# Editing a nanobody against a Pseudomonas reductase-domain protein

Let's begin with an arginine. It sits in a helical stretch of our target, and the starting nanobody surrounds it with aromatic, aliphatic and acidic side chains. The target is a Pseudomonas protein containing a pyrroline-5-carboxylate reductase catalytic N-terminal domain. Every structure and outcome here is computed, with the interface judged from predicted models rather than measured.

Here is the target: MSRTLFLIFAGMVLCTSQAMADSLKLSVIGAGNVGGTLGTLWVKAGHSVMFSSRHPEELDDLVKSAGPNARAGTVSEAAAWGDVIVLSVPYGAMPALSEQLKGKLDGKVVFSTSNPFSGRDGDIGRKALDTGVALADQQYLPGIHLARAFNAIGFASMKDQSGQGKALPVFADDAQARDMGARLVRDAGFVPVLFPLARANEGLPGGPLAGIWSEAELKGKLAP

And here is the starting nanobody: QVQLVESGGGLVQAGGSLRLSCAASGYTSGLEWMGWFRQAPGKEREGVAAMYLDFDIPLYADSVKGRFTISRDKGKNTVYLQMDSLKPEDTATYYCAADDGGDNGTLKFHWGQGTQVTVSS

A model of the two together, with the target as the first chain:
């Protein structure tokens, strides 16, 4: 009698423990292929996600497909709502977003998946690459706790490789950004390996940390 | 797979105007960026104007700012380049380009076949 009740209770505890894991409010600015894919993975991991764009009414299909903890909002609503702000915009949009969000992200963790491409983003992209992408992010959005990840992996691979024990670099310096950056990579189904923000350009397409790794391979890259 | 069809090129006198259009088809994922490049004989292809489609944010080369306007048709993946106050230096083949965000993290452009713009003195 008591052994059967214990097994049922243990099964219920496992289910509730998974459902009661720390839940974050994640605001995803940029609901394109990358933001949509990562936001959906985070909804499935138990987070609340607000997808945002200039036209949030156009996000209904994404919200429905992502799950019951997904919602849509404007960029300004997302900036106010989230515990963590996920940037998933083409880099050429950063000056306009900086102007719109100036002073609204102070003290927040910002998790950037956004990449500068000089061919697409012109001088904005070229200057960000030359300055260093992490420093450029902080110049556009002063006062943030910056993490960068998912900068050299396609959205289809984010979906298909999730939960396969693959490792990705996370670039962050301060304790809040390191903790939250690693958590978001883990909750998307990857093994986080932390690197200093000074190495963030190495995680861009074509860089020495670009791509998907085994944990051992990527940890071997920690020494310069 | 993505096909881009430019139209609207031609011969125009200096100070005149032309409007280029580019219609995209055959894409399976959303397009994130569409833009215009140009190439004069003996010169490298250069960026002219672009649109970040999810944000309606235009980007212009300094040489065309204030003279050229990029716009889009929201019901279709069609972008337009209104070219005003044309100069002989604007003479080139104009190419439409698109980034569909395929295997993301790698920039891949799809290109149109180009349309000729000739500005006579």
């Amino acid at each position: 009698m008591s052994r059967t009740l214990f097994l049922i209770f243990a099964g219920m505890v496992l289910c509730t423990s998974q459902a009661m894991a720390d839940s974050l409010k994640l605001s995803v600015i940029g609901a394109g292929n990358v933001g949509g894919t990562l936001g959906t993975l985070w909804v499935k991991a138990g987070h609340s996600v607000m997808f945002s764009s200039r036209h949030p009414e156009e996000l209904d299909d994404l919200v429905k497909s992502a799950g019951p903890n997904a919602r849509a909002g404007t960029v300004s609503e997302a900036a106010a709502w989230g515990d963590v702000i996920v940037l998933s915009v083409p880099y050429g949009a950063m000056p306009a977003l900086s102007e719109q969000l100036k002073g609204k992200l102070d003290g927040k963790v910002v998790f950037s998946t956004s990449n500068p491409f000089s061919g697409r983003d012109g001088d904005i992209g070229r200057k960000a690459l030359d300055t260093g992408v992490a420093l450029a992010d902080q110049q556009y959005l002063p006062g943030i706790h910056l993490a960068r990840a998912f900068n050299a992996i396609g959205f289809a691979s984010m979906k298909d490789q999730s939960g396969q024990g693959k490792a990705l670099p996370v670039f962050a310096d301060d304790a809040q950004a390191r903790d939250m950056g690693a958590r978001l990579v883990r909750d998307a189904g990857f093994v986080p390996v932390l690197f200093p923000l000074a190495r963030a350009n190495e995680g861009l397409p074509g860089g020495p940390l670009a791509g998907i790794w085994s944990e051992a391979e990527l940890k071997g890259k920690l020494a310069p | 797979q993505v096909q881009l069809v430019e139209s609207g090129g031609g011969l125009v006198q200096a100070g005149g105007s032309l409007r280029l259009s580019c219609a995209a088809s055959g894409y399976t994922s959303g397009l994130e960026w569409m833009g215009w490049f140009r190439q004069a004989p003996g010169k490298e292809r250069e960026g002219v104007a672009a649109m970040y489609l999810d944000f309606d944010i235009p980007l212009y080369a300094d040489s065309v700012k204030g003279r050229f306007t990029i716009s889009r048709d929201k019901g279709k993946n069609t972008v337009y380049l209104q070219m005003d106050s044309l100069k002989p230096e604007d003479t080139a083949t104009y190419y439409c380009a698109a980034d569909d965000g395929g295997d993301n993290g790698t920039l891949k452009f799809h290109w149109g076949q180009g349309t000729q713009v000739t500005v006579s003195s």

Numbering runs sequentially along each chain, without an antibody scheme. Every edit is to the binder, and each mutant is built on and compared with the best design so far, which we call the reference.

1. We start with S29F and D99N. In CDR1, Ser29 grazes target Asn33, while Asp99 in CDR3 forms a salt bridge with our arginine, Arg120. Predicted binding is about the same, so the reference stays. Neither new residue holds a steady contact, which suggests that the salt bridge is dispensable.

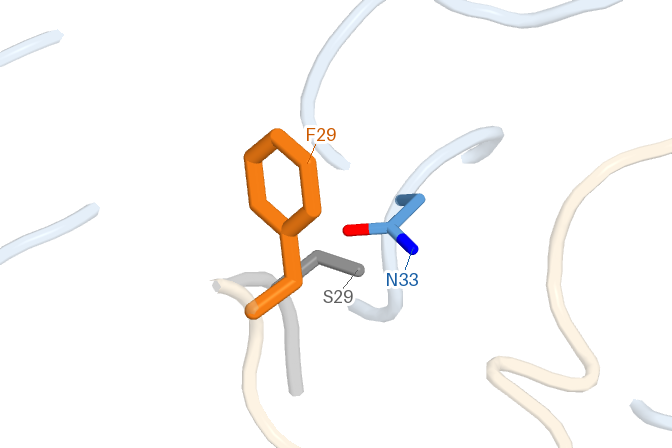
S29F beside target Asn33, with the old side chain in gray, the new one in orange and the target in blue. The close-ups each come from a single predicted structure, whose polar contacts are dashed; a bond that most other predictions lack is treated as absent in the text.

2. Next come Y52L and L59Y in CDR2. Tyr52 rests against target Pro90, Gly92 and Asp121, hydrogen-bonding to Asp121 and the Arg120 backbone; Leu59 also leans on Asp121. This mutant is predicted to bind more weakly. It cannot be placed confidently on the target, so losing the tyrosine's ring and hydroxyl is only a plausible explanation.

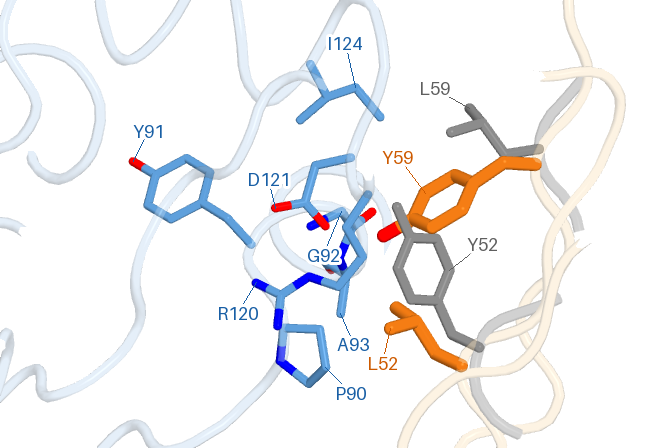
Y52L and L59Y among target residues including Pro90, Gly92, Arg120 and Asp121.

3. Now take S29K and F55Y. Ser29 brushes target Asn33, and Phe55 in CDR2 lies against target Val89. The mutant scores level with the reference and is set aside. Lys29 forms a salt bridge with target Asp61, and Tyr55 adds contacts with target Arg54 and Pro90. Perhaps these gains merely repay the cost of removing water from polar groups.

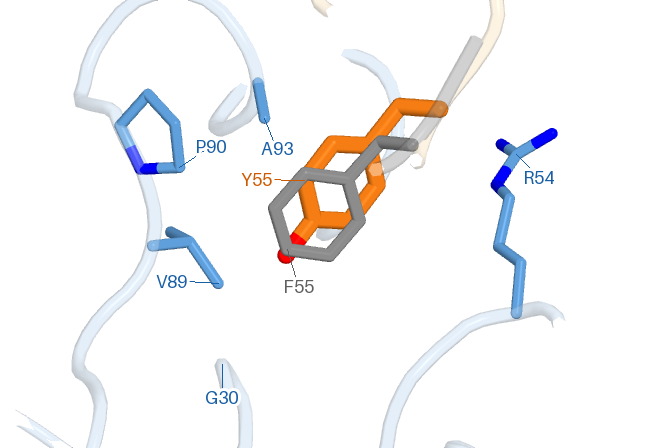
F55Y with target Gly30, Arg54, Val89, Pro90 and Ala93.

4. G105I changes a CDR3 glycine that only skims target Phe117, Ile153 and Pro205. The edit is predicted to strengthen binding, and we have a new reference. Ile105 settles against target Ala152, Ile153 and Gly154, probably burying loop surface that glycine cannot cover. CDR2 contacts shift too: binder Asp54 gains a backbone hydrogen bond with target Arg54.

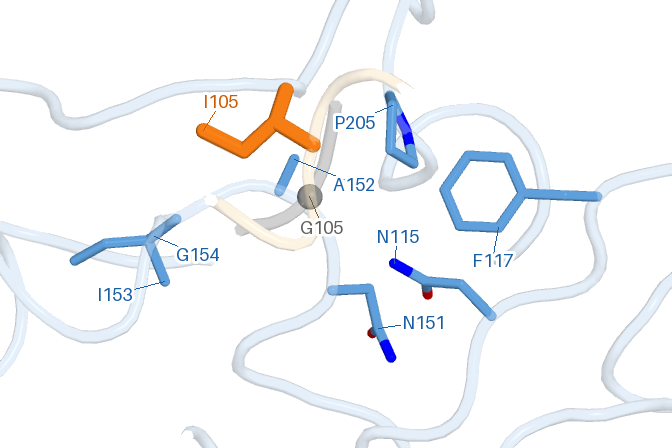
G105I near target residues including Ala152, Ile153, Gly154 and Pro205.

5. We pair L59F with G101S. Leu59 sits against target Asp121 and Ile124, while the backbone of Gly101, in CDR3, hydrogen-bonds to target Asn33. The predicted effect is negative. Both replacements make only glancing contact. The ring may fit poorly, or serine may disturb a turn that suits glycine; we cannot separate the two.

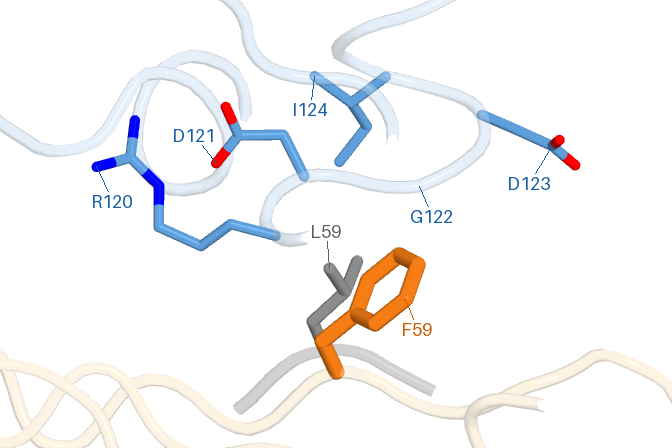
L59F beside the target stretch from Arg120 to Ile124.

6. D103Q removes the charge from a CDR3 residue lightly touching target Ile153, Gly154 and Phe155. This mutant scores below the reference. Gln103 finds no lasting partner, and although binder Asn104 gains contacts, Ile57 loses target Leu97 and Phe109 loses target Gly119. The cost may therefore be indirect.

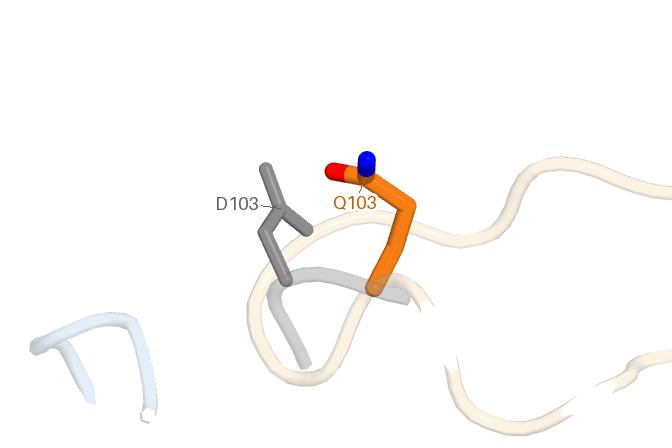
D103Q, with no target residue near enough to draw.

7. Consider D100E with I105R, both in CDR3. The Asp100 backbone hydrogen-bonds to target Asn33, and Ile105 covers target Ala152 through Gly154. Predicted binding hardly moves, and we keep the reference. Both new residues only graze the target, so the contacts do not explain this tolerance.

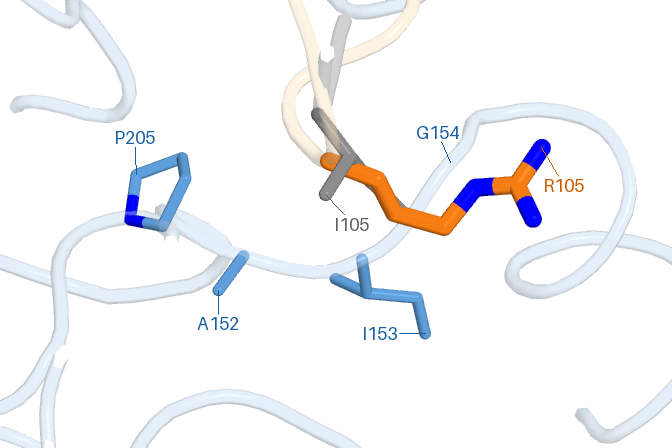
I105R with target Ala152, Ile153, Gly154 and Pro205.

8. Now we combine D54E and G102T. Binder Asp54 meets target Arg54 backbone to backbone, and Gly102 in CDR3 skims target Asn33 and Phe155. The mutant is predicted to bind far more tightly, and both edits enter the reference. Glu54 keeps the backbone bond, nestles against target Gly30, Ala31 and Ser53, and hydrogen-bonds to the Ala31 backbone. Its extra methylene plausibly brings the carboxylate within reach of this glycine-rich loop. Thr102 remains peripheral.

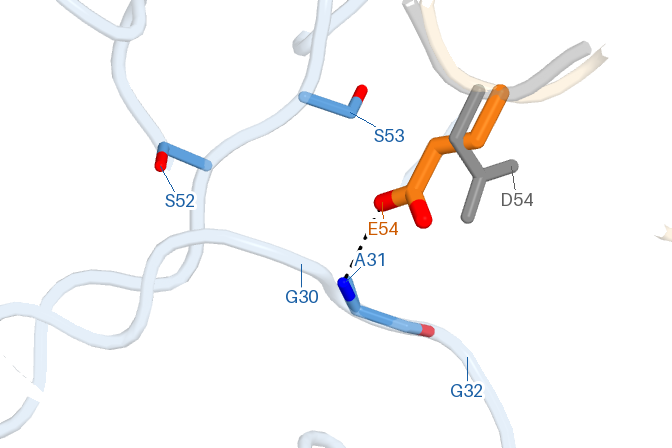
D54E with target Gly30, Ala31, Gly32, Ser52 and Ser53.

9. T102A trims that threonine, which brushes target Asn33 and Phe155. The predicted effect is neutral, so Thr102 stays. Alanine makes the same faint contacts. Threonine itself thus seems unnecessary, pointing toward Glu54 for the previous gain, although simply replacing glycine could also matter.

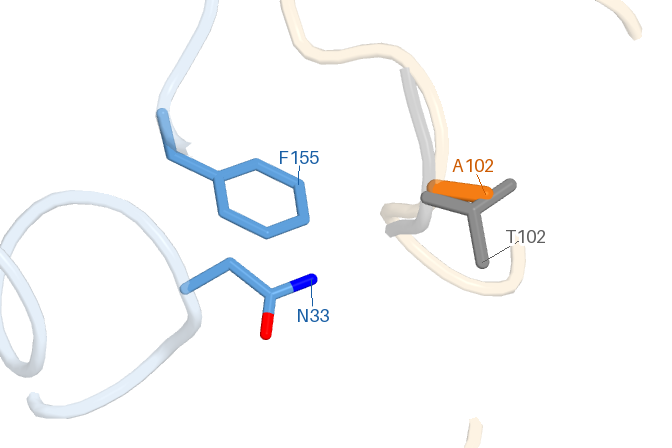
T102A beside target Asn33 and Phe155.

10. Next are E54Y and F109Q. Glu54 engages target Gly30, Ala31, Ser53 and Arg54, and Phe109 in CDR3 lies on target Gly119 and Arg120. The pair is predicted to weaken binding greatly. Tyr54 still touches the loop but lacks the Ala31 hydrogen bond, Gln109 has no stable contact, and binder Trp33 loses its bond to the Arg120 backbone. Either edit could be responsible.

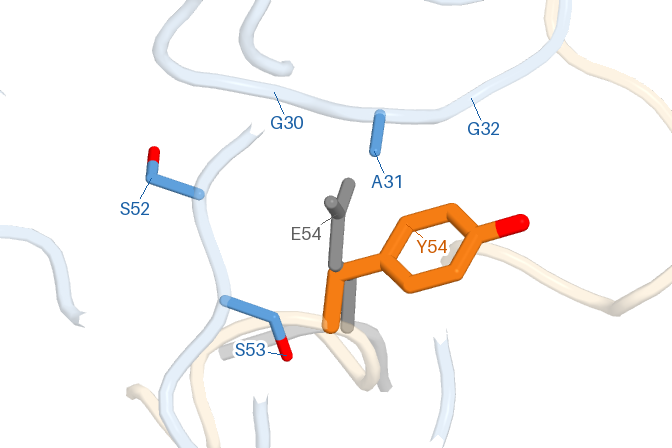
E54Y with target Gly30 through Gly32, Ser52 and Ser53.

11. Here L59Y joins D100E. Leu59 contacts target Asp121 and Ile124, while Asp100 now only grazes target Asn33. Together they are predicted to impair binding. Tyr59 keeps Ile124 and bonds to the backbone of target Asp123, but leaves Asp121; Glu100 stays marginal. Since D100E also appears in a neutral mutant, the bulkier ring is the likelier cause.

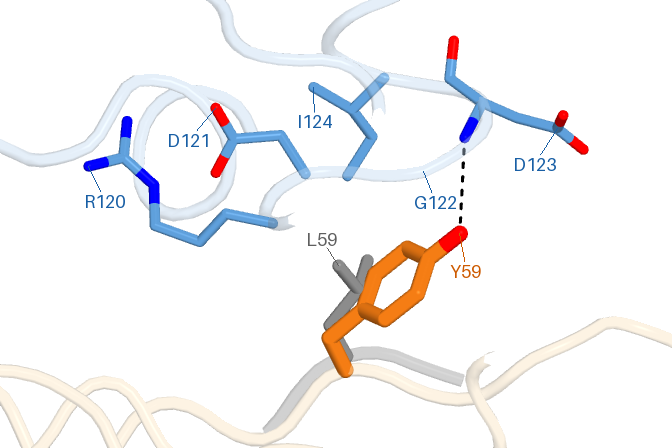
L59Y alongside target Arg120 through Ile124.

12. D103V and I105L bring us back to CDR3. Asp103 brushes target Phe155, and Ile105 spans target Ala152 through Gly154 and Pro205. The mutant scores far below the reference. Leu105 retains only Ala152, while Val103 reaches a different patch, including target Val34, Val89 and Pro90. CDR2 loses contacts as well, suggesting that CDR3 rearranges at the expense of the wider interface.

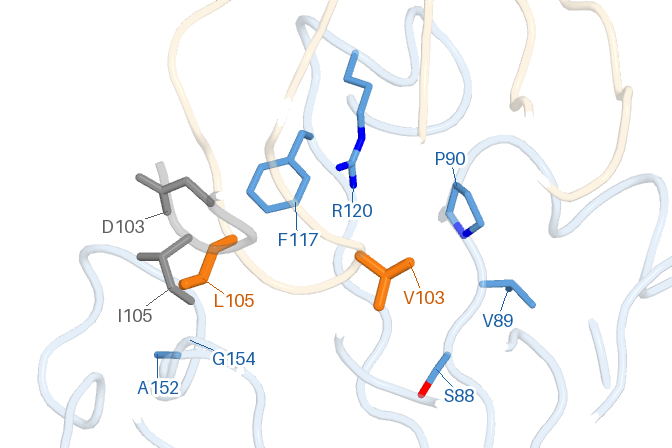
I105L and D103V among target residues including Val89, Pro90, Ala152 and Gly154.

13. L59K puts a positive charge where leucine rests on target Asp121 and Ile124. Binding is predicted to be much weaker. Lys59 hydrogen-bonds to the Asp121 backbone but gives up the packing and forms no salt bridge, and binder Trp33 loses its bond to target Arg120. Taken with the aromatic replacements, this suggests that the spot favors leucine's compact, nonpolar shape, despite the nearby acids.

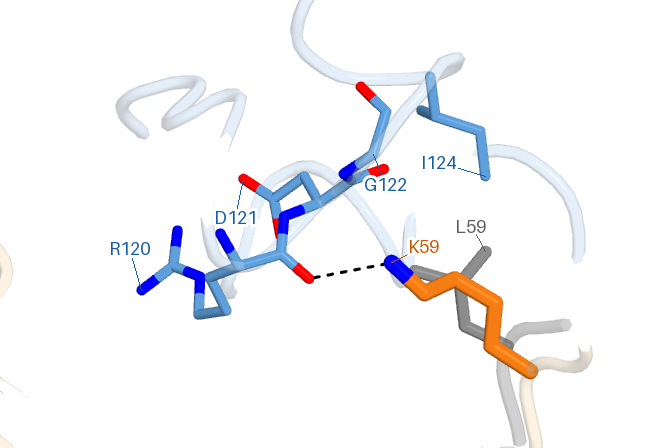
L59K with target Arg120, Asp121, Gly122 and Ile124.

14. We turn to D56N and F109P. Asp56 in CDR2 hydrogen-bonds to target His55, and Phe109 covers target Gly119 and Arg120. The predicted effect is strongly negative. Asn56 merely skims target Arg54, Pro109 holds no contact, and binder Trp33 again loses its Arg120 bond. Both mutants lacking Phe109 fare badly, which hints that the ring matters, but neither isolates it.

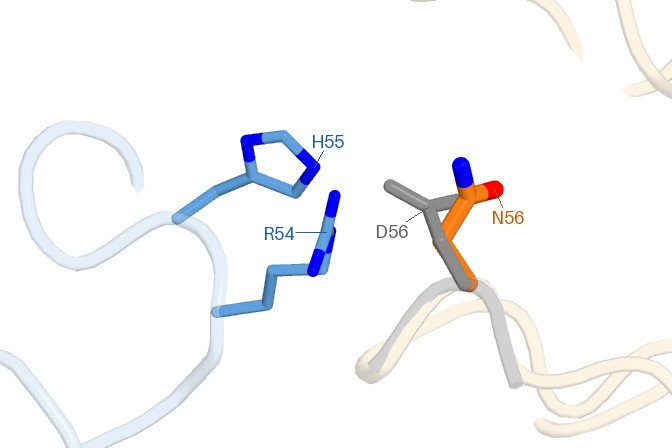
D56N beside target Arg54 and His55.

15. G30N adds a side chain to a CDR1 glycine that has no regular partner on the target. The mutant scores about even with the reference, which stands. Asn30 finds no partner either, probably because this position lies outside the interface.

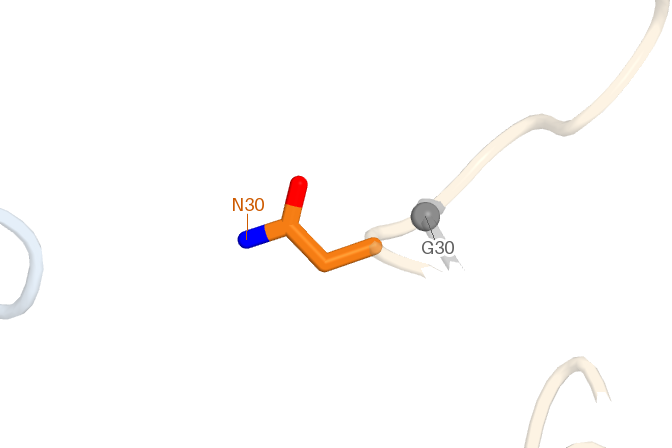
G30N, with no target residue within drawing range.

16. Now D103Q comes with L107I. Asp103 lightly touches target Phe155, and Leu107 in CDR3 presses on target Phe117 and Arg120. Predicted binding is essentially unchanged, and neither edit is kept. Both residues preserve those contacts. Given its earlier cost, the effect of D103Q seems to depend on the surrounding sequence.

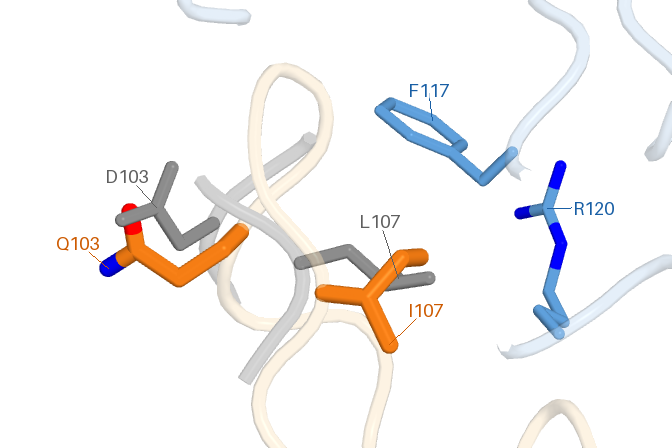
L107I and D103Q with target Phe117 and Arg120.

Our best design, then, carries D54E, G102T and G105I. It is predicted to bind far more tightly than the start, with a confidently modelled interface.

Here is its sequence: QVQLVESGGGLVQAGGSLRLSCAASGYTSGLEWMGWFRQAPGKEREGVAAMYLEFDIPLYADSVKGRFTISRDKGKNTVYLQMDSLKPEDTATYYCAADDGTDNITLKFHWGQGTQVTVSS

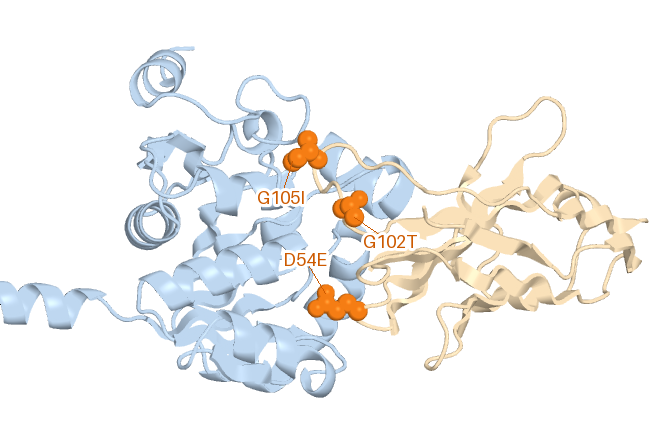
The whole final complex, with the target in pale blue, the binder in pale orange and the side chains from D54E, G102T and G105I as orange spheres.

So what does this target want? In CDR2, the predictions favor glutamate at binder position 54, long enough to reach the backbone of target Ala31, and leucine at 59, against target Asp121 and Ile124. Between them, Phe55 and Ile57 cover nonpolar surface around target Val89, Ala93 and Leu97, though neither is tested alone. In CDR3, isoleucine at 105 is favored over glycine against target Ala152 through Gly154, although arginine is tolerated in one paired mutant.

Around target Arg120, the predictions favor keeping the binder's aromatic Trp33, Tyr52 and Phe109, with leucine or isoleucine at 107. Packing and backbone hydrogen bonds seem to count for more there than a salt bridge. They argue against lysine at 59 and, less directly because the edits come in pairs, against rings at 54 or 59, valine at 103 with leucine at 105, and removing Tyr52 or Phe109.